# Side-chain swaps in a nanobody against a YARHG domain

The starting design was a nanobody modelled against a YARHG domain-containing protein from Cyanobacteriota. All structures and binding outcomes here were computed, and none was measured.

Target: MEGKSDFELDVLRNSVFARYGRRFDRTDLQAYFDSQTWYEPRYSPSQFPNNQLTDLEKSNAQFILDYQKNQ

Starting nanobody: QVQLQESGGGSVQAGGSLKLSCAASGRIRFLYLMGWFRQAPGQDREFVATIDLDGGTNYADSVKGRFTISRDNAKNTGYLQMNSLKPEDTAVYYCAATTRIFAKSEEDYDYWGQGTQVTVSS

Predicted complex (target, then binder):
Amino acid sequence: MEGKSDFELDVLRNSVFARYGRRFDRTDLQAYFDSQTWYEPRYSPSQFPNNQLTDLEKSNAQFILDYQKNQ
Amino acid sequence: QVQLQESGGGSVQAGGSLKLSCAASGRIRFLYLMGWFRQAPGQDREFVATIDLDGGTNYADSVKGRFTISRDNAKNTGYLQMNSLKPEDTAVYYCAATTRIFAKSEEDYDYWGQGTQVTVSS
């Protein structure tokens, strides 16, 4: 994670949500994931079922956030 | 330690508007969720709205279309714009926040303000 911009870290943190089809209200994130050929949007942010994520995926997202808040 | 301070509460006539603010201070760079809960006399505290660090919002059905939550991450401050107020919106409004991405209930919020009174007269 060293050398990554805040936006790159935002993308990494949100990639676990995007993998399961979460849409994003942030237009920069939505544009980034819309440009990815693997991305298939399915759920609005408020409708996204968090229990699709594994415990490891949840821990990874939280780890990235904890890294960002301590920079 | 993080402290949350609400402001902007008061009295208005039905149909009016108020804007609440929640300033976070202390030893933290930013909060993931900032949200608002409210409690009317003799009732349980209820969820109103949340906003996450990336701009994602969620609203209770009773306030959708009337209330707008926002945040200014540079100031560590959240806002609740309350339009088309009704007497049933009368309550003490509490700001709450957490660094947890996966918060499910009020028990997951680590930081709470003291509350600010909102009174809507018919």

Residues are numbered sequentially along each chain, without an antibody numbering scheme. In the nanobody's CDR1 loop, Phe30 and Tyr32 lay against the target helix bearing Leu65, Gln68 and Lys69. In CDR2, Asp52 formed a salt bridge with target Arg22, and Asp54 with Arg13 and Arg26. CDR3 set Thr99, Ile101 and Phe102 against a helical surface that included target Phe17, Ala61 and Gln62. Each round was compared with the reference, the best design up to that point.

Round 1. Tyr32Val and Thr99Leu were made together. Tyr32 had rested on target Leu65, while Thr99 lay against Lys69 and hydrogen-bonded through its backbone to Gln62. With both adopted, the target was predicted to be held far more weakly. No reliable binding pose emerged, and this round could not separate the two swaps.

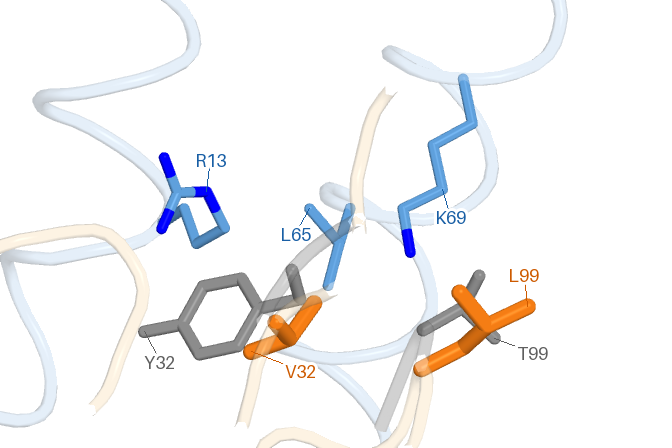
Tyr32Val and Thr99Leu near target Arg13, Leu65 and Lys69, with old side chains gray, new ones orange and target residues blue. Throughout, dashed lines are the polar contacts of just the one model drawn; the text goes by what most predictions agree on, which may be fewer bonds.

Round 2. Arg29Leu changed a CDR1 residue that only grazed target Asp6. The variant was expected to show much weaker binding than the reference. Its placement on the target became uncertain, which the loss of so faint a contact did not explain.

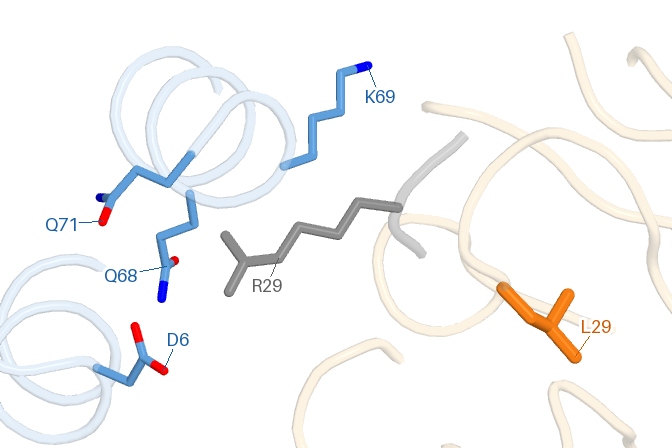
Arg29Leu, overlaid on the earlier pose, near target Asp6, Gln68, Lys69 and Gln71.

Round 3. Ile101Leu altered a residue nestled among target Arg13, Ala61, Gln62 and Leu65, with a backbone hydrogen bond to Gln62. Once it was made, the modelled grip was far looser, with no dependable pose. Leucine matches isoleucine in size but branches farther from the backbone, so this site probably selected for shape.

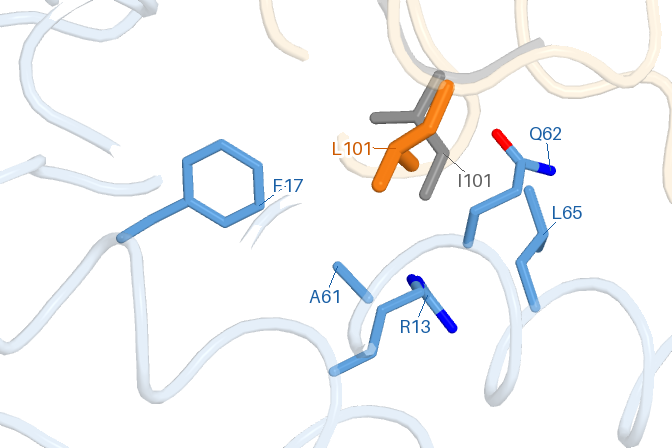
Ile101Leu among target Arg13, Phe17, Ala61, Gln62 and Leu65.

Round 4. Gly56Ser added a side chain in CDR2, where glycine had scarcely reached target Asp25. With it, the target was predicted to be held more tightly. Ser56 hydrogen-bonded to Arg22 and Asp25 and rested against Pro45. A small hydroxyl that both donates and accepts hydrogen bonds probably suited this charged loop. The variant became the reference.

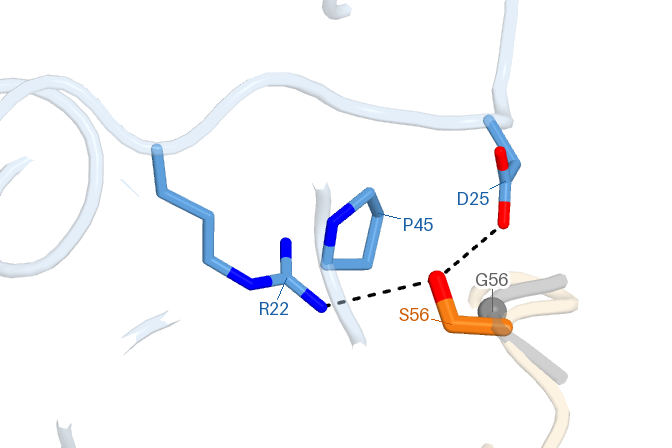
Gly56Ser beside target Arg22, Asp25 and Pro45.

Round 5. Arg29Pro was paired with Tyr32Leu. Arg29 now brushed target Gln68, Lys69 and Gln71, and Tyr32 still lay on Leu65. The variant was expected to bind far more weakly, and it found no convincing pose. Proline may have distorted CDR1, or leucine may have been a poor substitute for the aromatic ring.

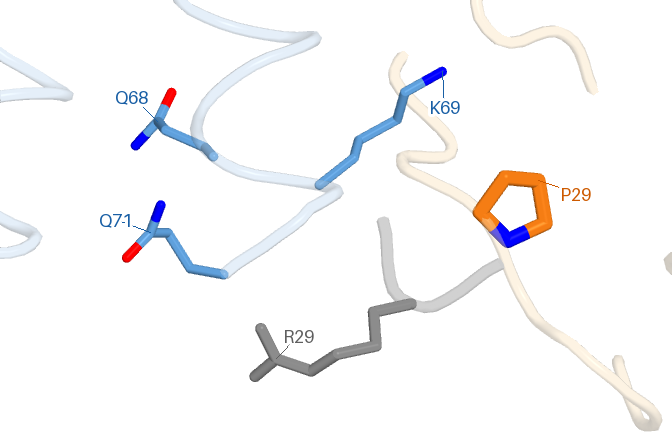
Arg29Pro, overlaid on the earlier pose, near target Gln68, Lys69 and Gln71.

Round 6. Ile101Gln put an amide where isoleucine had met target Arg13, Ala61, Gln62 and Leu65. Once it was made, the computed grip loosened greatly and the binder could not be placed reliably. Like leucine, glutamine lacks isoleucine's branch near the backbone, and its polar tip was probably costly to bury.

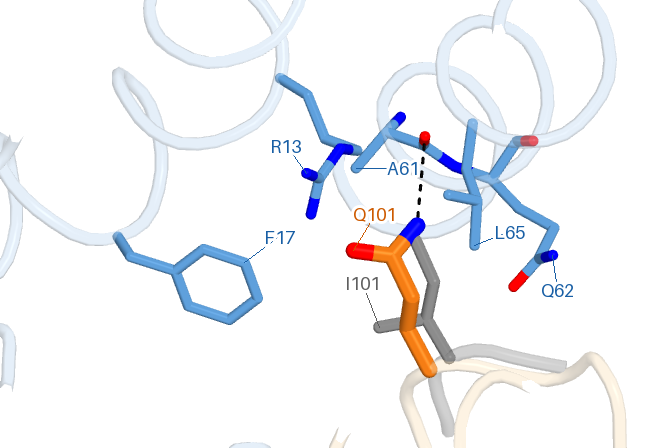
Ile101Gln among target Arg13, Phe17, Ala61, Gln62 and Leu65.

Round 7. Thr99Leu was tried alone. In this reference, Thr99 both touched and hydrogen-bonded to target Lys69, and its backbone bonded to Gln62. With the swap, the target was predicted to be held far more tightly. Leu99 gave up the Lys69 hydrogen bond but kept the other contacts, and binder Phe30 gained packing against Leu65. Leucine probably suited lysine's hydrocarbon stem and helped seat the neighbouring ring. The swap was carried forward. It also cast suspicion on Tyr32Val in round 1, although that design had lacked Ser56.

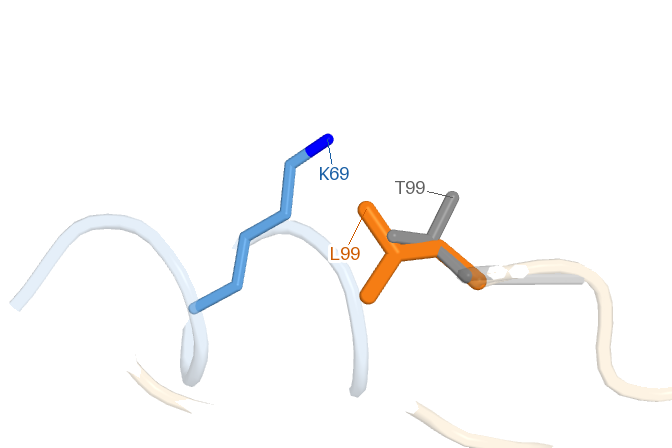
Thr99Leu beside target Lys69.

Round 8. Phe30Lys was combined with Arg100Asn. Phe30 had covered target Leu65, Gln68 and Lys69, whereas Arg100 only grazed Gln62. The variant was expected to show much weaker binding. Lys30 gained a salt bridge to Asp6 but left Leu65, and Asn100 remained peripheral. Binder Arg29 also lost contacts with Gln68 and Lys69, and binder Asn58 with Ser46. The salt bridge apparently could not offset the losses, for which either swap might have been responsible.

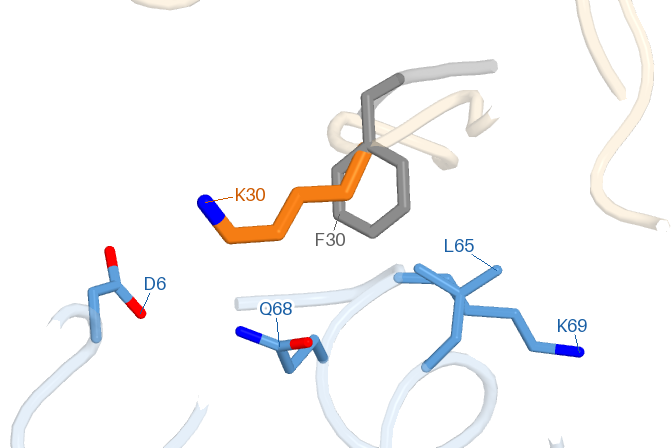
Phe30Lys near target Asp6, Leu65, Gln68 and Lys69.

Round 9. Phe102Glu replaced a ring surrounded by target Phe17, Asn50, Leu53, Lys58 and Ala61. Once it was made, the modelled grip was far looser and no trustworthy pose remained. Even with Lys58 nearby, a carboxylate was probably ill suited to this largely nonpolar site.

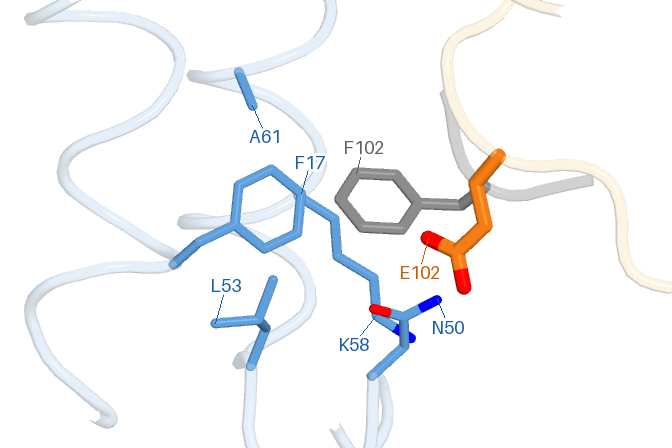
Phe102Glu, overlaid on the earlier pose, among target Phe17, Asn50, Leu53, Lys58 and Ala61.

Round 10. Leu99Gly and Arg100Glu changed adjacent CDR3 residues, the first resting on target Lys69 and the second skimming Gln62. With both adopted, the target was predicted to be held much more weakly. Gly99 made backbone hydrogen bonds to Gln62 and Lys69, and Glu100 made little contact. Binder Phe30 lost Leu65, and binder Arg29 lost contacts with Gln68 and Gln71. This fitted a supporting role for leucine, although the charge reversal could also have contributed.

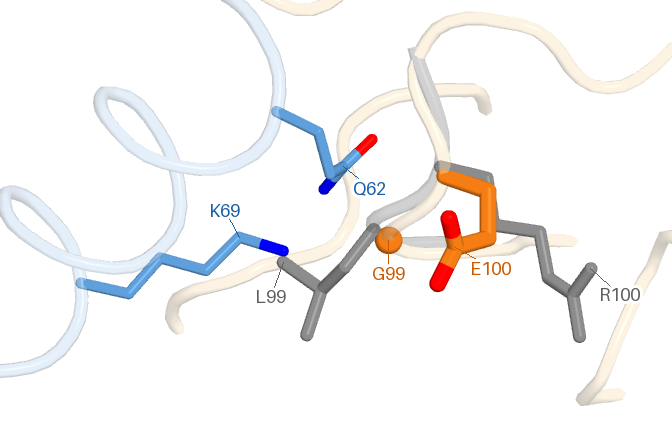
Leu99Gly and Arg100Glu near target Gln62 and Lys69.

Round 11. Phe30Leu and Ile101Trp altered two residues that shared target Leu65, with Phe30 also reaching Gln68 and Lys69, and Ile101 reaching Arg13, Ala61 and Gln62. The variant was expected to bind far more weakly, and its pose was unresolved. Tryptophan may have overfilled its site, or leucine may have covered too little of the helix.

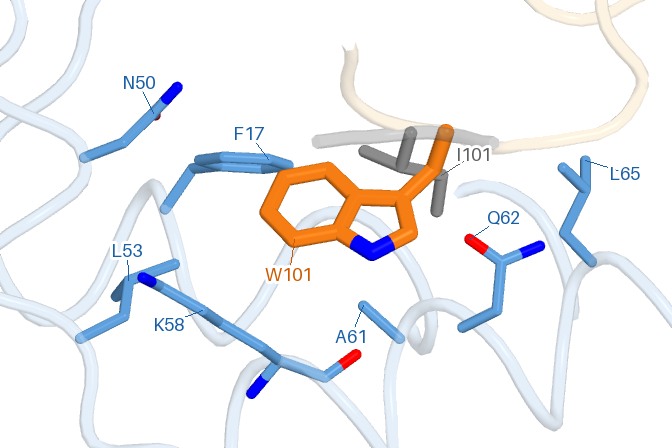
Ile101Trp, overlaid on the earlier pose, near target Phe17, Asn50, Leu53, Lys58, Ala61, Gln62 and Leu65.

Round 12. Arg29Gln removed an arginine that now hydrogen-bonded to the backbone of target Gln68 and Gln71 and lay against Lys69 and Gln71. Once it was made, the computed grip was much looser, without a settled pose. Arginine's reach and charge may have suited the target's C-terminal end, which neither glutamine nor leucine could match. Its contacts varied between references, however, leaving that explanation tentative.

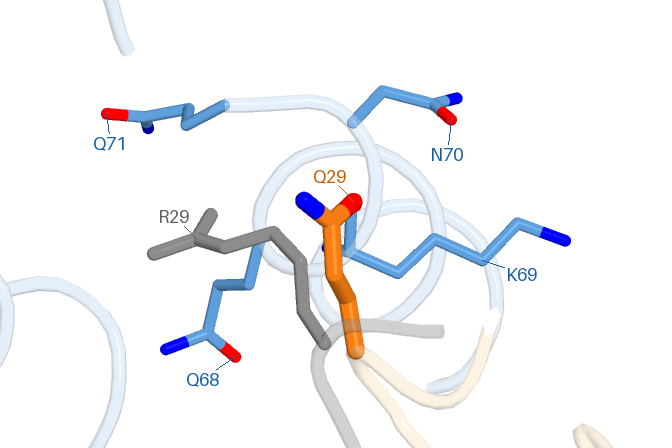
Arg29Gln, overlaid on the earlier pose, near target Gln68, Lys69, Asn70 and Gln71.

Round 13. Asp54Glu and Asn58Tyr were made together in CDR2. Asp54 had paired with target Arg13 and Arg26 and hydrogen-bonded to Asn14, close to the like-charged Asp10. Asn58 had touched Ser46. With both adopted, the target was predicted to be held more tightly. Glu54 kept both salt bridges and stayed near Asp10, but lost the Asn14 bond. Tyr58 retained Ser46 and hydrogen-bonded to Arg22, which binder Ser56 released. Tyrosine's reach may have helped, but neither swap could be credited alone. Both entered the reference.

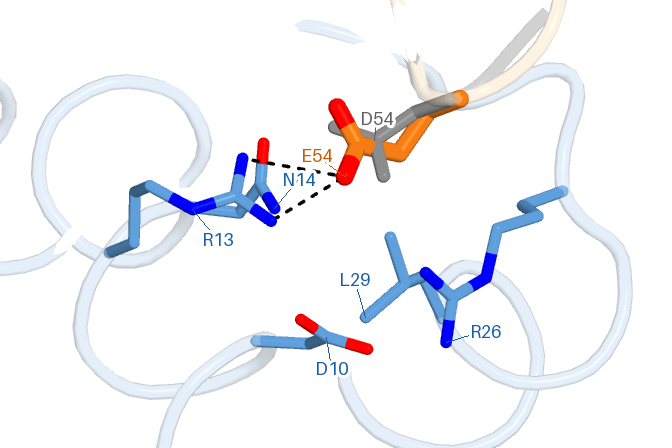
Asp54Glu near target Asp10, Arg13, Asn14, Arg26 and Leu29.

Round 14. Tyr58Val removed the side chain that spanned target Arg22 and Ser46. The variant was expected to show weaker binding. Val58 made no lasting contact, and binder Phe102 lost its packing against Ala61. Valine was probably too short, and it had no polar group to offer the arginine.

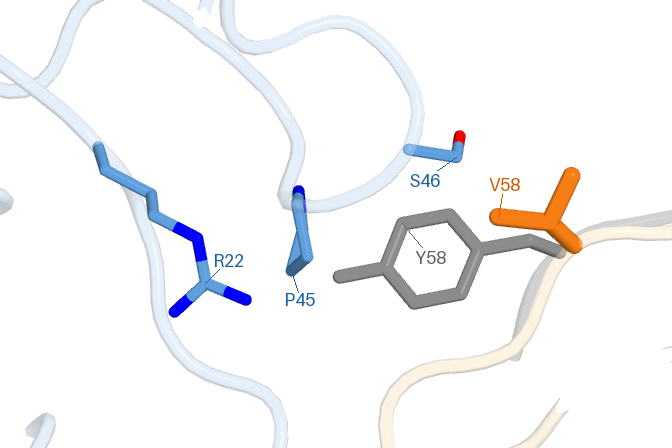
Tyr58Val near target Arg22, Pro45 and Ser46.

Round 15. Arg100Gly, made alone, removed a side chain that hardly met target Gln62. Once it was made, the modelled grip was far looser. Gly100 had the same faint contact, so the interface offered no explanation. Arginine may have supported the shape of CDR3 or supplied useful charge, which could also have mattered in rounds 8 and 10.

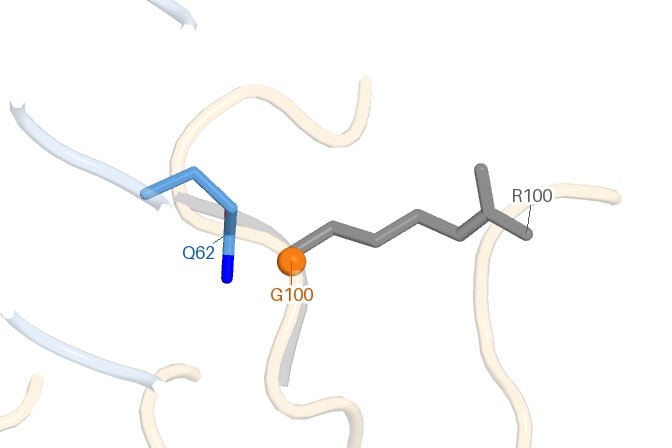
Arg100Gly near target Gln62.

Round 16. Phe30Tyr added a hydroxyl to the ring lying on target Leu65, Gln68 and Lys69. With it, the target was predicted to be held far more weakly. Tyr30 kept Gln68 and Lys69 but lost Leu65, as Lys30 had. The polar group probably shifted the ring away from that hydrophobic contact.

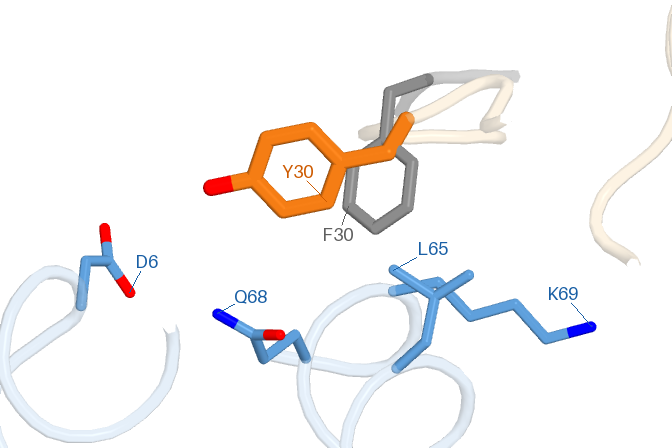
Phe30Tyr near target Asp6, Leu65, Gln68 and Lys69.

Round 17. Ser56Gly removed the serine that hydrogen-bonded to target Asp25 and rested on Pro45. The variant was expected to bind much more weakly. Gly56 only skirted Arg22, Asp25 and Pro45, and binder Phe102 lost Ala61. Serine therefore seemed valuable even without its earlier bond to Arg22.

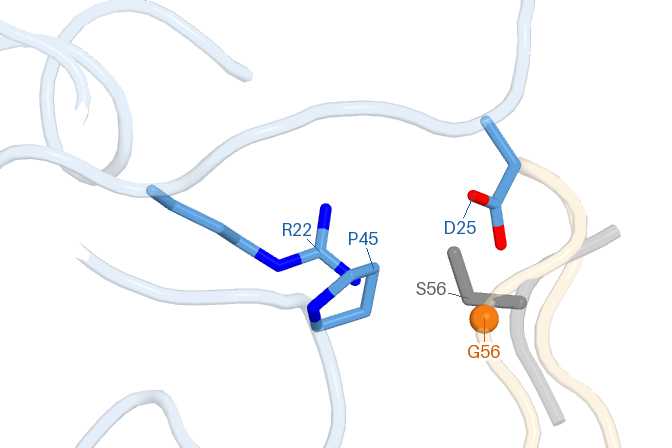
Ser56Gly beside target Arg22, Asp25 and Pro45.

The best design overall came from round 13 and carried Asp54Glu, Gly56Ser, Asn58Tyr and Thr99Leu. Its interface was modelled with confidence, and its predicted binding was far stronger than that of the starting design.

Final nanobody: QVQLQESGGGSVQAGGSLKLSCAASGRIRFLYLMGWFRQAPGQDREFVATIDLEGSTYYADSVKGRFTISRDNAKNTGYLQMNSLKPEDTAVYYCAATLRIFAKSEEDYDYWGQGTQVTVSS

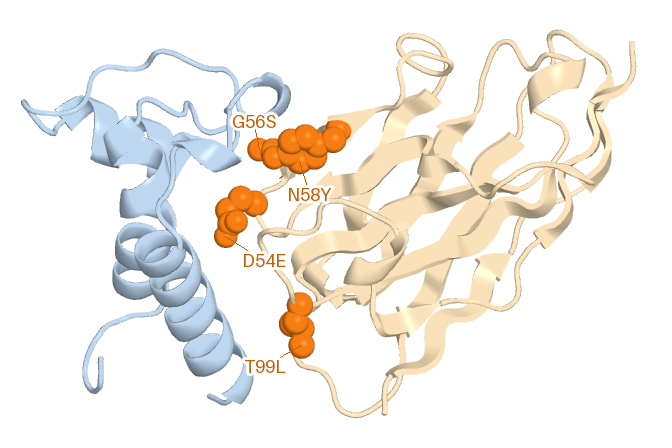
The final complex, with the target pale blue, the binder pale orange and side chains that differ from the start shown as orange spheres.

On the target's helical face, the predictions favored closely fitted hydrophobic side chains: binder Phe30 and Leu99 at Lys69, Ile101 against Ala61 and Leu65, and Phe102 against Phe17 and Leu53. They also supported keeping Tyr32 on Leu65, although it was never changed alone. On the charged patch, they favored polar partners: an acid at binder position 54 for Arg13 and Arg26, serine at 56 for Asp25, and tyrosine at 58 alongside the untested Asp52 for Arg22. The predictions argued against polar groups at binder positions 30, 101 and 102, a different shape at 101, and trimming Ser56 or Tyr58. They also argued against replacing Arg29 or Arg100, despite their modest direct contacts.